Reading a minibinder interface, swap by swap

The target is a DUF3168 domain-containing protein from Limosilactobacillus: MTPTSELYNYIFDACEKMGYDTYDHLPLESENAKYPFAVCGEQQQTNTVTTTSINSTIYMTVHVWGSRRQHDDVSKMMANIATLSYDPALRTEHYFFAGKPNLIDNQIMIDDTIANTLLWHGVITMAFYLR

The starting design is a 65-residue minibinder: SEAERELARLFEEFQRAFYRLVDAVRENKRRPGSEEAREEYREAVRAYRAAWVAYRRQLEIVRAQ

Predicted structure:
Amino acid sequence: MTPTSELYNYIFDACEKMGYDTYDHLPLESENAKYPFAVCGEQQQTNTVTTTSINSTIYMTVHVWGSRRQHDDVSKMMANIATLSYDPALRTEHYFFAGKPNLIDNQIMIDDTIANTLLWHGVITMAFYLR
Amino acid sequence: SEAERELARLFEEFQRAFYRLVDAVRENKRRPGSEEAREEYREAVRAYRAAWVAYRRQLEIVRAQ
Repeated sequence: MTPTSELYNYIFDACEKMGYDTYDHLPLESENAKYPFAVCGEQQQTNTVTTTSINSTIYMTVHVWGSRRQHDDVSKMMANIATLSYDPALRTEHYFFAGKPNLIDNQIMIDDTIANTLLWHGVITMAFYLR
Repeated sequence: SEAERELARLFEEFQRAFYRLVDAVRENKRRPGSEEAREEYREAVRAYRAAWVAYRRQLEIVRAQ
């Protein structure tokens, strides 16, 4: 597996271990996803294509969606997920990474794209240095 | 096959829709109150959902072969 694929799987598994419902896509209504949930994004795969072979930085984006009453839950979830970038010695099956917490970028906004429904939408971008 | 080629194309469109959504979120933060940025966010969310539906549909076609 590539470094980005192993890091993606690590982050996905970590979100589930924190107790969060975690998806590799924004769930369809028919999937009956319960808020809040996390989405590990496809942006990881594109960053792998552009990363150099030595001293590469890999950016990983996680989205969080919550119901209108869950602003604090979404904020806490984002903060907990961001702690993954605090690990200076993150190890996967074949690779080592050092998180770069000073490069964390996070944002929260309202998603009003569904009739009569307001959602909190958080976006966390984390950075990892490939060793 | 044609079905597998279409699947790969739809996956790429799904990836682009994901990047569009991330960019739309960042633009809304940079330009608070912008109607244009807000409408782009809405279009980006809808496009992302639609791209996933299209990709999933094609995946089922490929699996049935």

The site is built mostly from target strands, which carry E42, T61, H63, the stretch from D105 to D111, and H121, V123 and T125. Target loops add H25, L26 and L28, along with D112, T113 and I114. The binder meets this surface with two helices: helix 1 lies mainly against the strands, while helix 2 reaches both loops and the strand residues around target D111.

The structures are computed, and every effect on binding is a judgment drawn from how a prediction model rates the interface, with nothing measured. Each mutant is made from the best design so far, called the reference, and compared with it. Swaps always refer to binder residues.

1. What happens when F18L and R26L put two leucines on helix 1? The pair is predicted to diminish binding. In the reference, binder F18 rests against target G41, E42, T61 and H63, while binder R26 forms a salt bridge with target D105 and a hydrogen bond with target T125. Leucine offers less surface than the ring and can make neither polar link. The mutant cannot be placed reliably on the target, and either swap could be responsible. The starting design remains the reference.

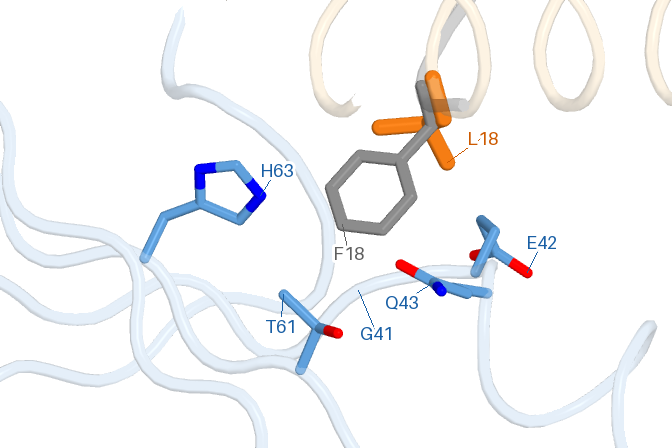
F18L is overlaid on the reference pose near target E42, T61 and H63, with the old side chain gray, the new one orange and target residues blue. Only one of the repeated predictions is pictured each time, with dashes for its possible hydrogen bonds; some don't hold up in repeat predictions, and the text doesn't count them.

2. How does W52V, which trades a large ring on helix 2 for a small branched side chain, affect the design? Computed binding goes up sharply. The tryptophan lies against target H25 and L28, whereas the valine settles against target L26. Binder R56 now takes over the contacts with target H25 and L28, and binder R46 reaches target T113. A plausible reading is that the bulky ring keeps other parts of helix 2 from approaching the loops. This mutant becomes the reference.

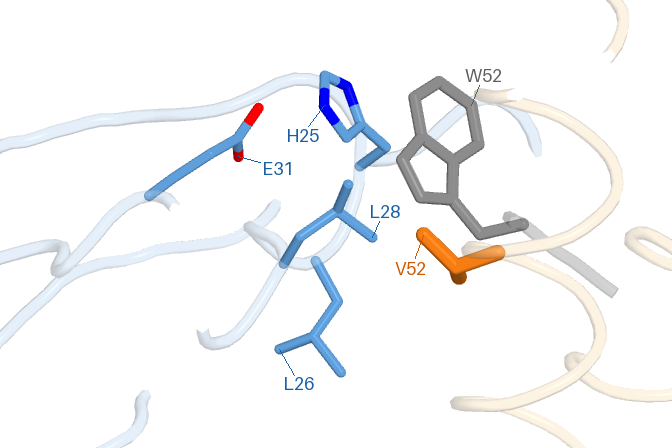
W52V is shown with target H25, L26, L28 and E31.

3. What follows from combining Y41W and Y48M on helix 2? Computed binding goes down steeply, and both swaps are dropped. Binder Y41 normally sits against target M109, D111 and H121 and hydrogen bonds to that histidine, while binder Y48 touches target L26. Tryptophan is larger and lacks the hydroxyl, so it may fit poorly at position 41. With two changes and no dependable model of the complex, however, the cause stays open.

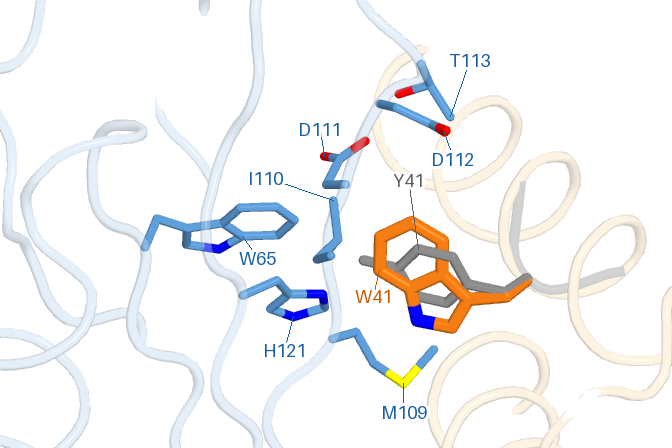
Y41W is overlaid on the reference pose among target W65, M109, D111 and H121.

4. What does the helix 2 swap R42H do? It is predicted to diminish binding greatly. Binder R42 makes a salt bridge with D112 in a target loop and leans on the neighboring T113. Histidine is shorter and mostly uncharged at neutral pH, so it probably cannot maintain that pairing, although the mutant's position is too uncertain to show this. The arginine stays.

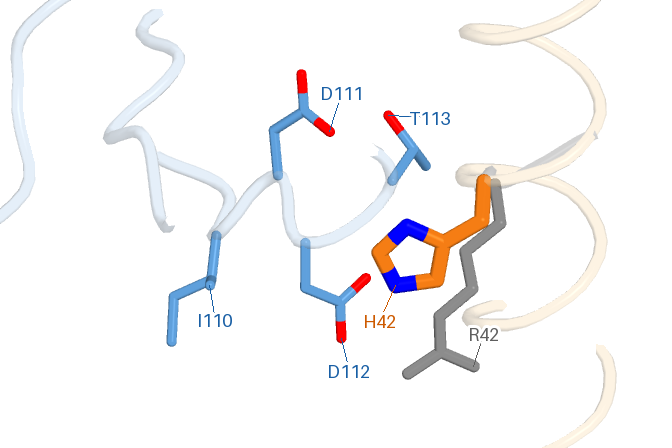
R42H is superimposed on the reference pose beside target D111, D112 and T113.

5. How does helix 1 respond to V25S? Computed binding goes down by a wide margin. Binder V25 nestles among target Q107, M109 and V123, a patch of the strands that offers plenty of nonpolar surface. Serine is smaller and polar, and would likely cover it poorly. No trustworthy arrangement emerges for the mutant, and the reference keeps its valine.

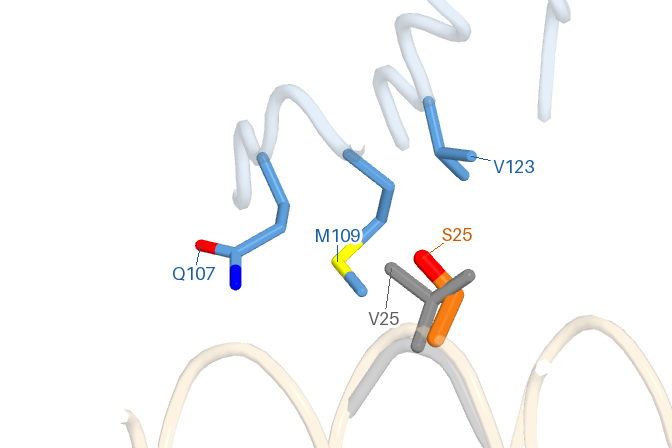
V25S is overlaid on the reference pose with target Q107, M109 and V123.

6. What if V45K places a long, charged side chain on helix 2? The swap is predicted to diminish binding severely and is set aside. Binder V45 touches target T113, and with target D111 nearby a positive charge might seem attractive. The mutant yields no convincing complex, though. Lysine may simply need more room than this position offers, whatever charges surround it.

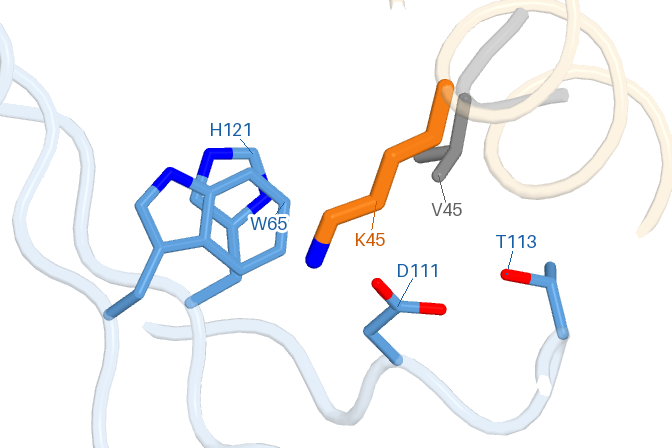
V45K is laid over the reference pose near target W65, D111, T113 and H121.

7. What about V25I, which keeps this helix 1 position nonpolar and adds one carbon? Here too, computed binding goes far down. The valine's contacts with target Q107, M109 and V123 have no reliable counterpart in the mutant, whose placement is uncertain. Taken with the serine result, this suggests that the patch selects for size and shape as well as nonpolar character. Valine is retained.

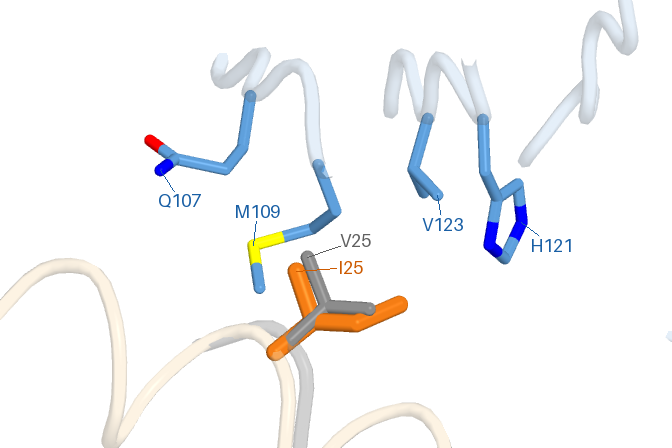
V25I is shown with target Q107, M109, H121 and V123.

8. Where does the design stand after Y19Q on helix 1 and Y41L on helix 2? Together they are predicted to diminish binding heavily, so neither is kept. In the current reference, binder Y19 lies against target Q43 and T46 and hydrogen bonds to the latter, while binder Y41 bonds to target H121. Both rings are removed, and leucine cannot replace that bond. The mutant has no well-defined placement, and the two effects cannot be separated here.

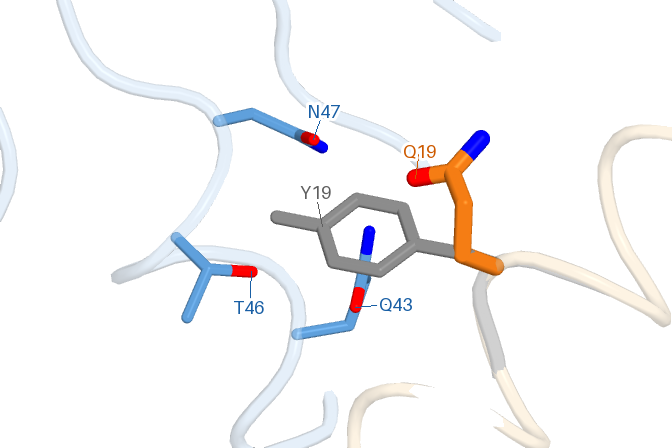
Y19Q is superimposed on the reference pose near target Q43, T46 and N47.

9. What is the effect of Y48I on helix 2? Computed binding is about level. The tyrosine rests on target L26, which the isoleucine only grazes, and binder F18 loses its contact with target T61. The ring at position 48 therefore seems to contribute little in this setting. With no clear gain, the reference is unchanged.

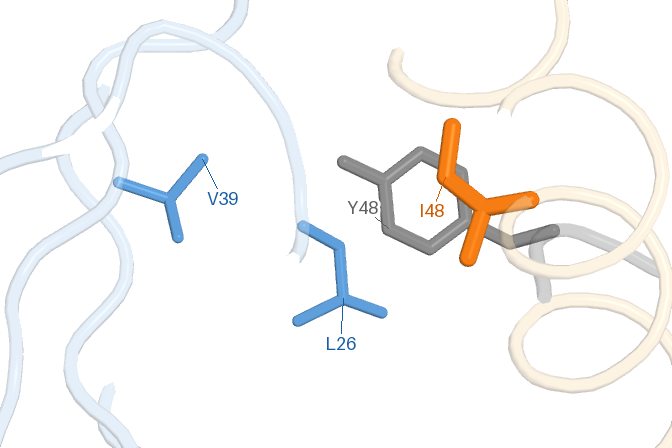
Y48I is shown beside target L26 and V39.

10. What comes of F18D, which replaces a ring on helix 1 with a short acid? It is predicted to boost binding. The phenylalanine lies against target Q43, T61 and H63, while the aspartate hydrogen bonds to target H63 and to the backbone of target E42. It also presses close to that glutamate's negative charge, but the new bonds apparently outweigh the repulsion. Elsewhere, binder V22 meets target V123, binder R26 bonds to target T125, and binder V45 reaches target D111. F18D joins W52V in the reference.

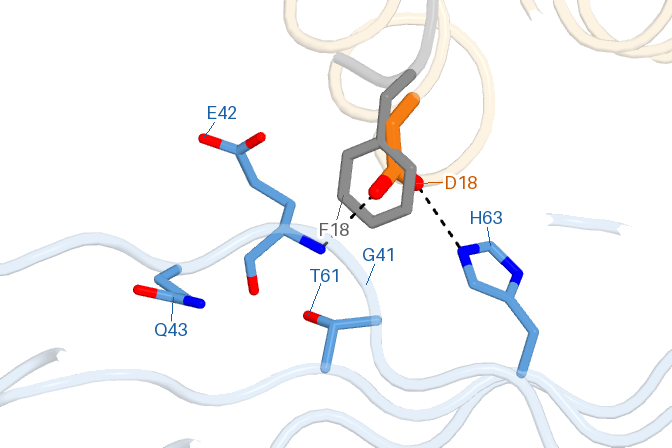
F18D is shown with target G41, E42, Q43, T61 and H63.

11. How do V22I on helix 1 and R49G on helix 2 fare together? Computed binding goes down markedly, and the pair is discarded. Binder R49 forms a salt bridge with target D111, hydrogen bonds to target T113 and lies along target L26 and I114. Glycine keeps only a faint touch on that leucine. Binder position 22 moves from target V123 to T61, and several other contacts lapse, including that of binder F14 with target H25. Losing the arginine is the likelier cause, but this mutant does not isolate it.

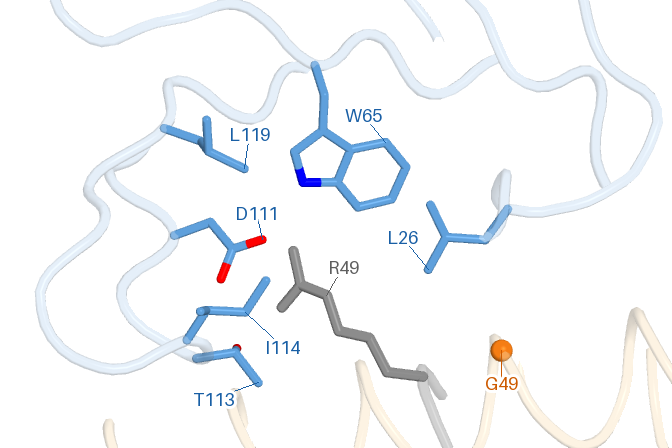
R49G is shown among target L26, D111, T113 and I114.

12. What happens when Y41F removes just a hydroxyl from helix 2? The swap is predicted to diminish binding strongly. The ring still sits against target M109 and D111, but the hydrogen bond to target H121 is gone, and binder V45 slips off target D111. Because the ring's own packing survives, the hydrogen bond looks like the important loss. The tyrosine stays.

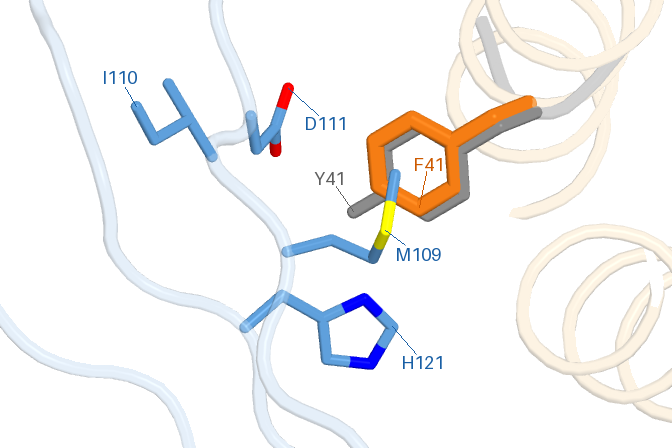
Y41F is shown with target M109, I110, D111 and H121.

13. How does R46K, an exchange of positive side chains on helix 2, turn out? Computed binding is essentially unchanged. Lysine leans on target T113 just as arginine does, so the contact probably depends on a long side chain more than on arginine's particular tip. The reference keeps R46.

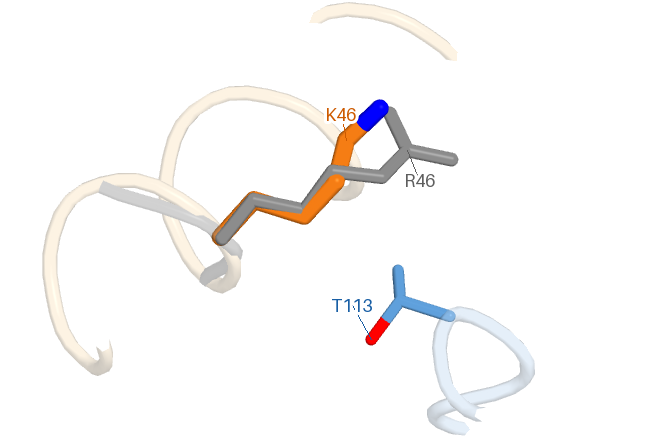
R46K is shown next to target T113.

14. What does Y41L do on its own? Computed binding goes down a long way, and the swap is rejected. Leucine holds on to target M109 but loses both the contact with target D111 and the bond to target H121. On the other helix, binder R26 also loses its links to target D105 and T125. This agrees with the phenylalanine result: position 41 appears to need a hydroxyl held out at the end of a ring.

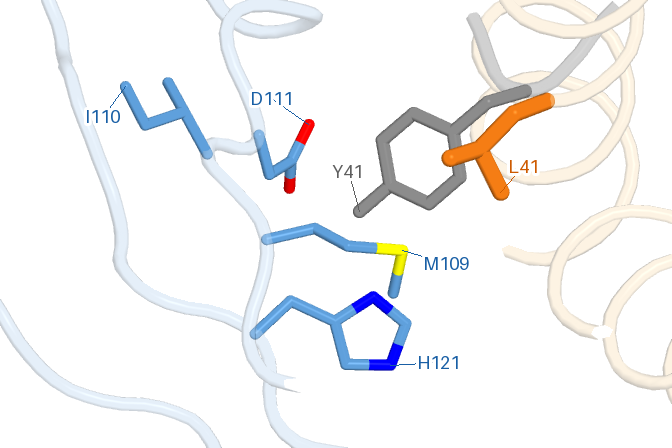
Y41L is shown beside target M109, D111 and H121.

15. What results from pairing Y19H with R26Y on helix 1? The combination is predicted to boost binding. Binder Y19 touches target E42 and Q44 in the reference, and the histidine stays against that glutamate while adding a hydrogen bond to it. Binder Y26 gives up the arginine's salt bridge but spreads across target D105, N106, V123 and T125, bonding to the backbones of target D105 and T125 and to the threonine's side chain. Either swap could supply the gain, and both enter the reference.

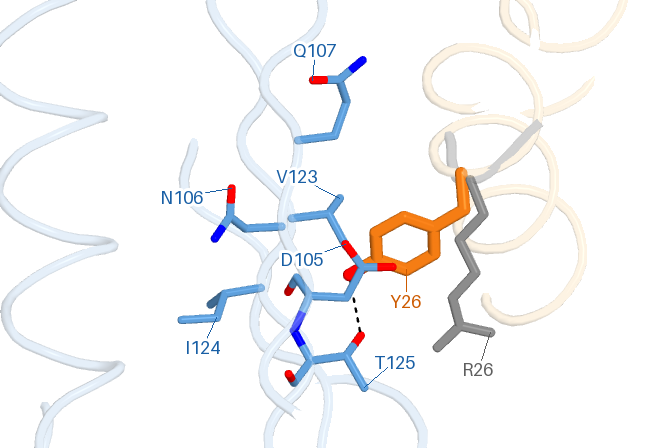
R26Y is shown with target D105, N106, V123 and T125.

16. What if V22W brings a large ring to helix 1? Computed binding goes down substantially. The valine touches target T61 and V123, whereas the tryptophan keeps only the first and adds a hydrogen bond to target T125. Meanwhile binder Y26, a helical turn away, loses its hold on target D105 and N106. The ring seems to gain its bond by crowding a neighbor, and the valine is kept.

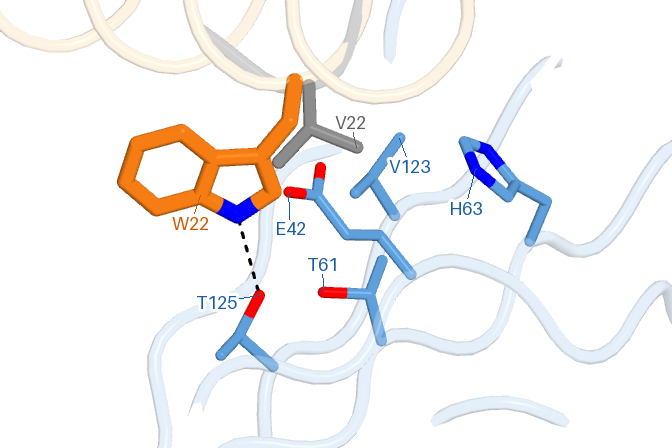
V22W is shown among target T61, H63, V123 and T125.

17. How does the design take D18A, which trims this helix 1 side chain to a methyl group? The swap is predicted to diminish binding greatly. The aspartate's bonds to target H63 and the E42 backbone vanish, and alanine finds no lasting contact. The binder shifts, with its H19 leaving target E42 and its L21 leaving target H63. This suggests that the aspartate, which is retained, helps hold the helix in position.

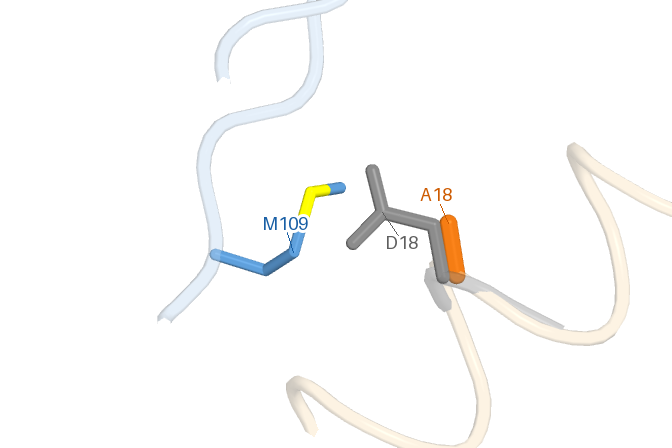
D18A is shown with target M109, with the reference binder laid onto the mutant's pose.

18. What changes with F14M on helix 1? Computed binding holds roughly steady. Methionine lies against target H25 as phenylalanine does, so either nonpolar side chain seems adequate. Binder Y48 gains a bond to the backbone of target L26, while binder Y41 loses its packing against target H121. The swap is not carried forward.

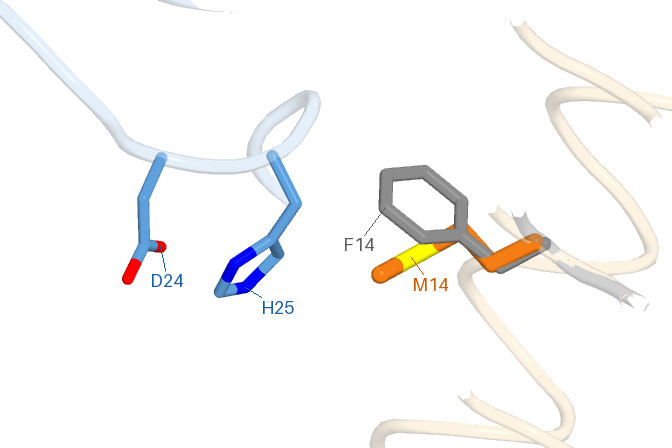
F14M is shown beside target D24 and H25.

The best design overall is mutant 15, which carries F18D, Y19H, R26Y and W52V and is predicted to bind far better than the start. Its sequence is: SEAERELARLFEEFQRADHRLVDAVYENKRRPGSEEAREEYREAVRAYRAAVVAYRRQLEIVRAQ

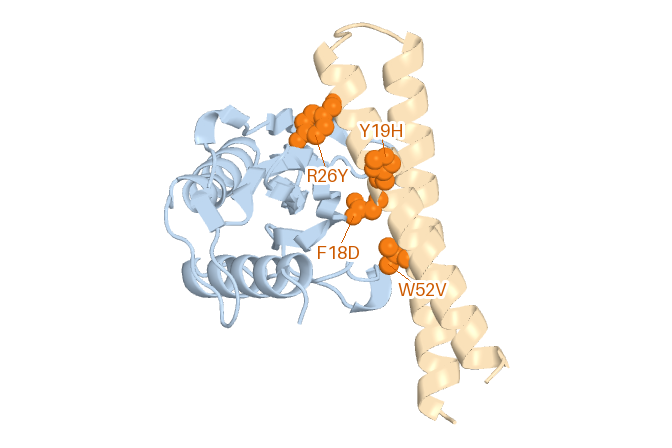
The whole final complex is shown with the target pale blue, the binder pale orange and the side chains that differ from the start as orange spheres.

What, then, does this target want from a binder? On helix 1, the predictions favor hydrogen bonding groups on either side of compact nonpolar ones. Binder D18 engages target H63 and the E42 backbone, and binder valines at 22 and 25 fit the strands around target V123. Binder H19 and Y26, favored as a pair, bond to target E42 and to target D105 and T125, respectively.

On helix 2, the predictions favor a tyrosine at 41 to bond with target H121, an arginine at 42 to pair with target D112, and small nonpolar side chains at 45 and 52. Binder R49, paired with target D111, probably matters too, though it is only changed alongside another swap. Binder positions 14, 46 and 48 each tolerate the single replacement tried. The changes to avoid are those that remove the hydrogen bonds at binder positions 18 or 41, take the charge from 42, put tryptophan at 22 or 52 or lysine at 45, or depart even modestly from valine at 25.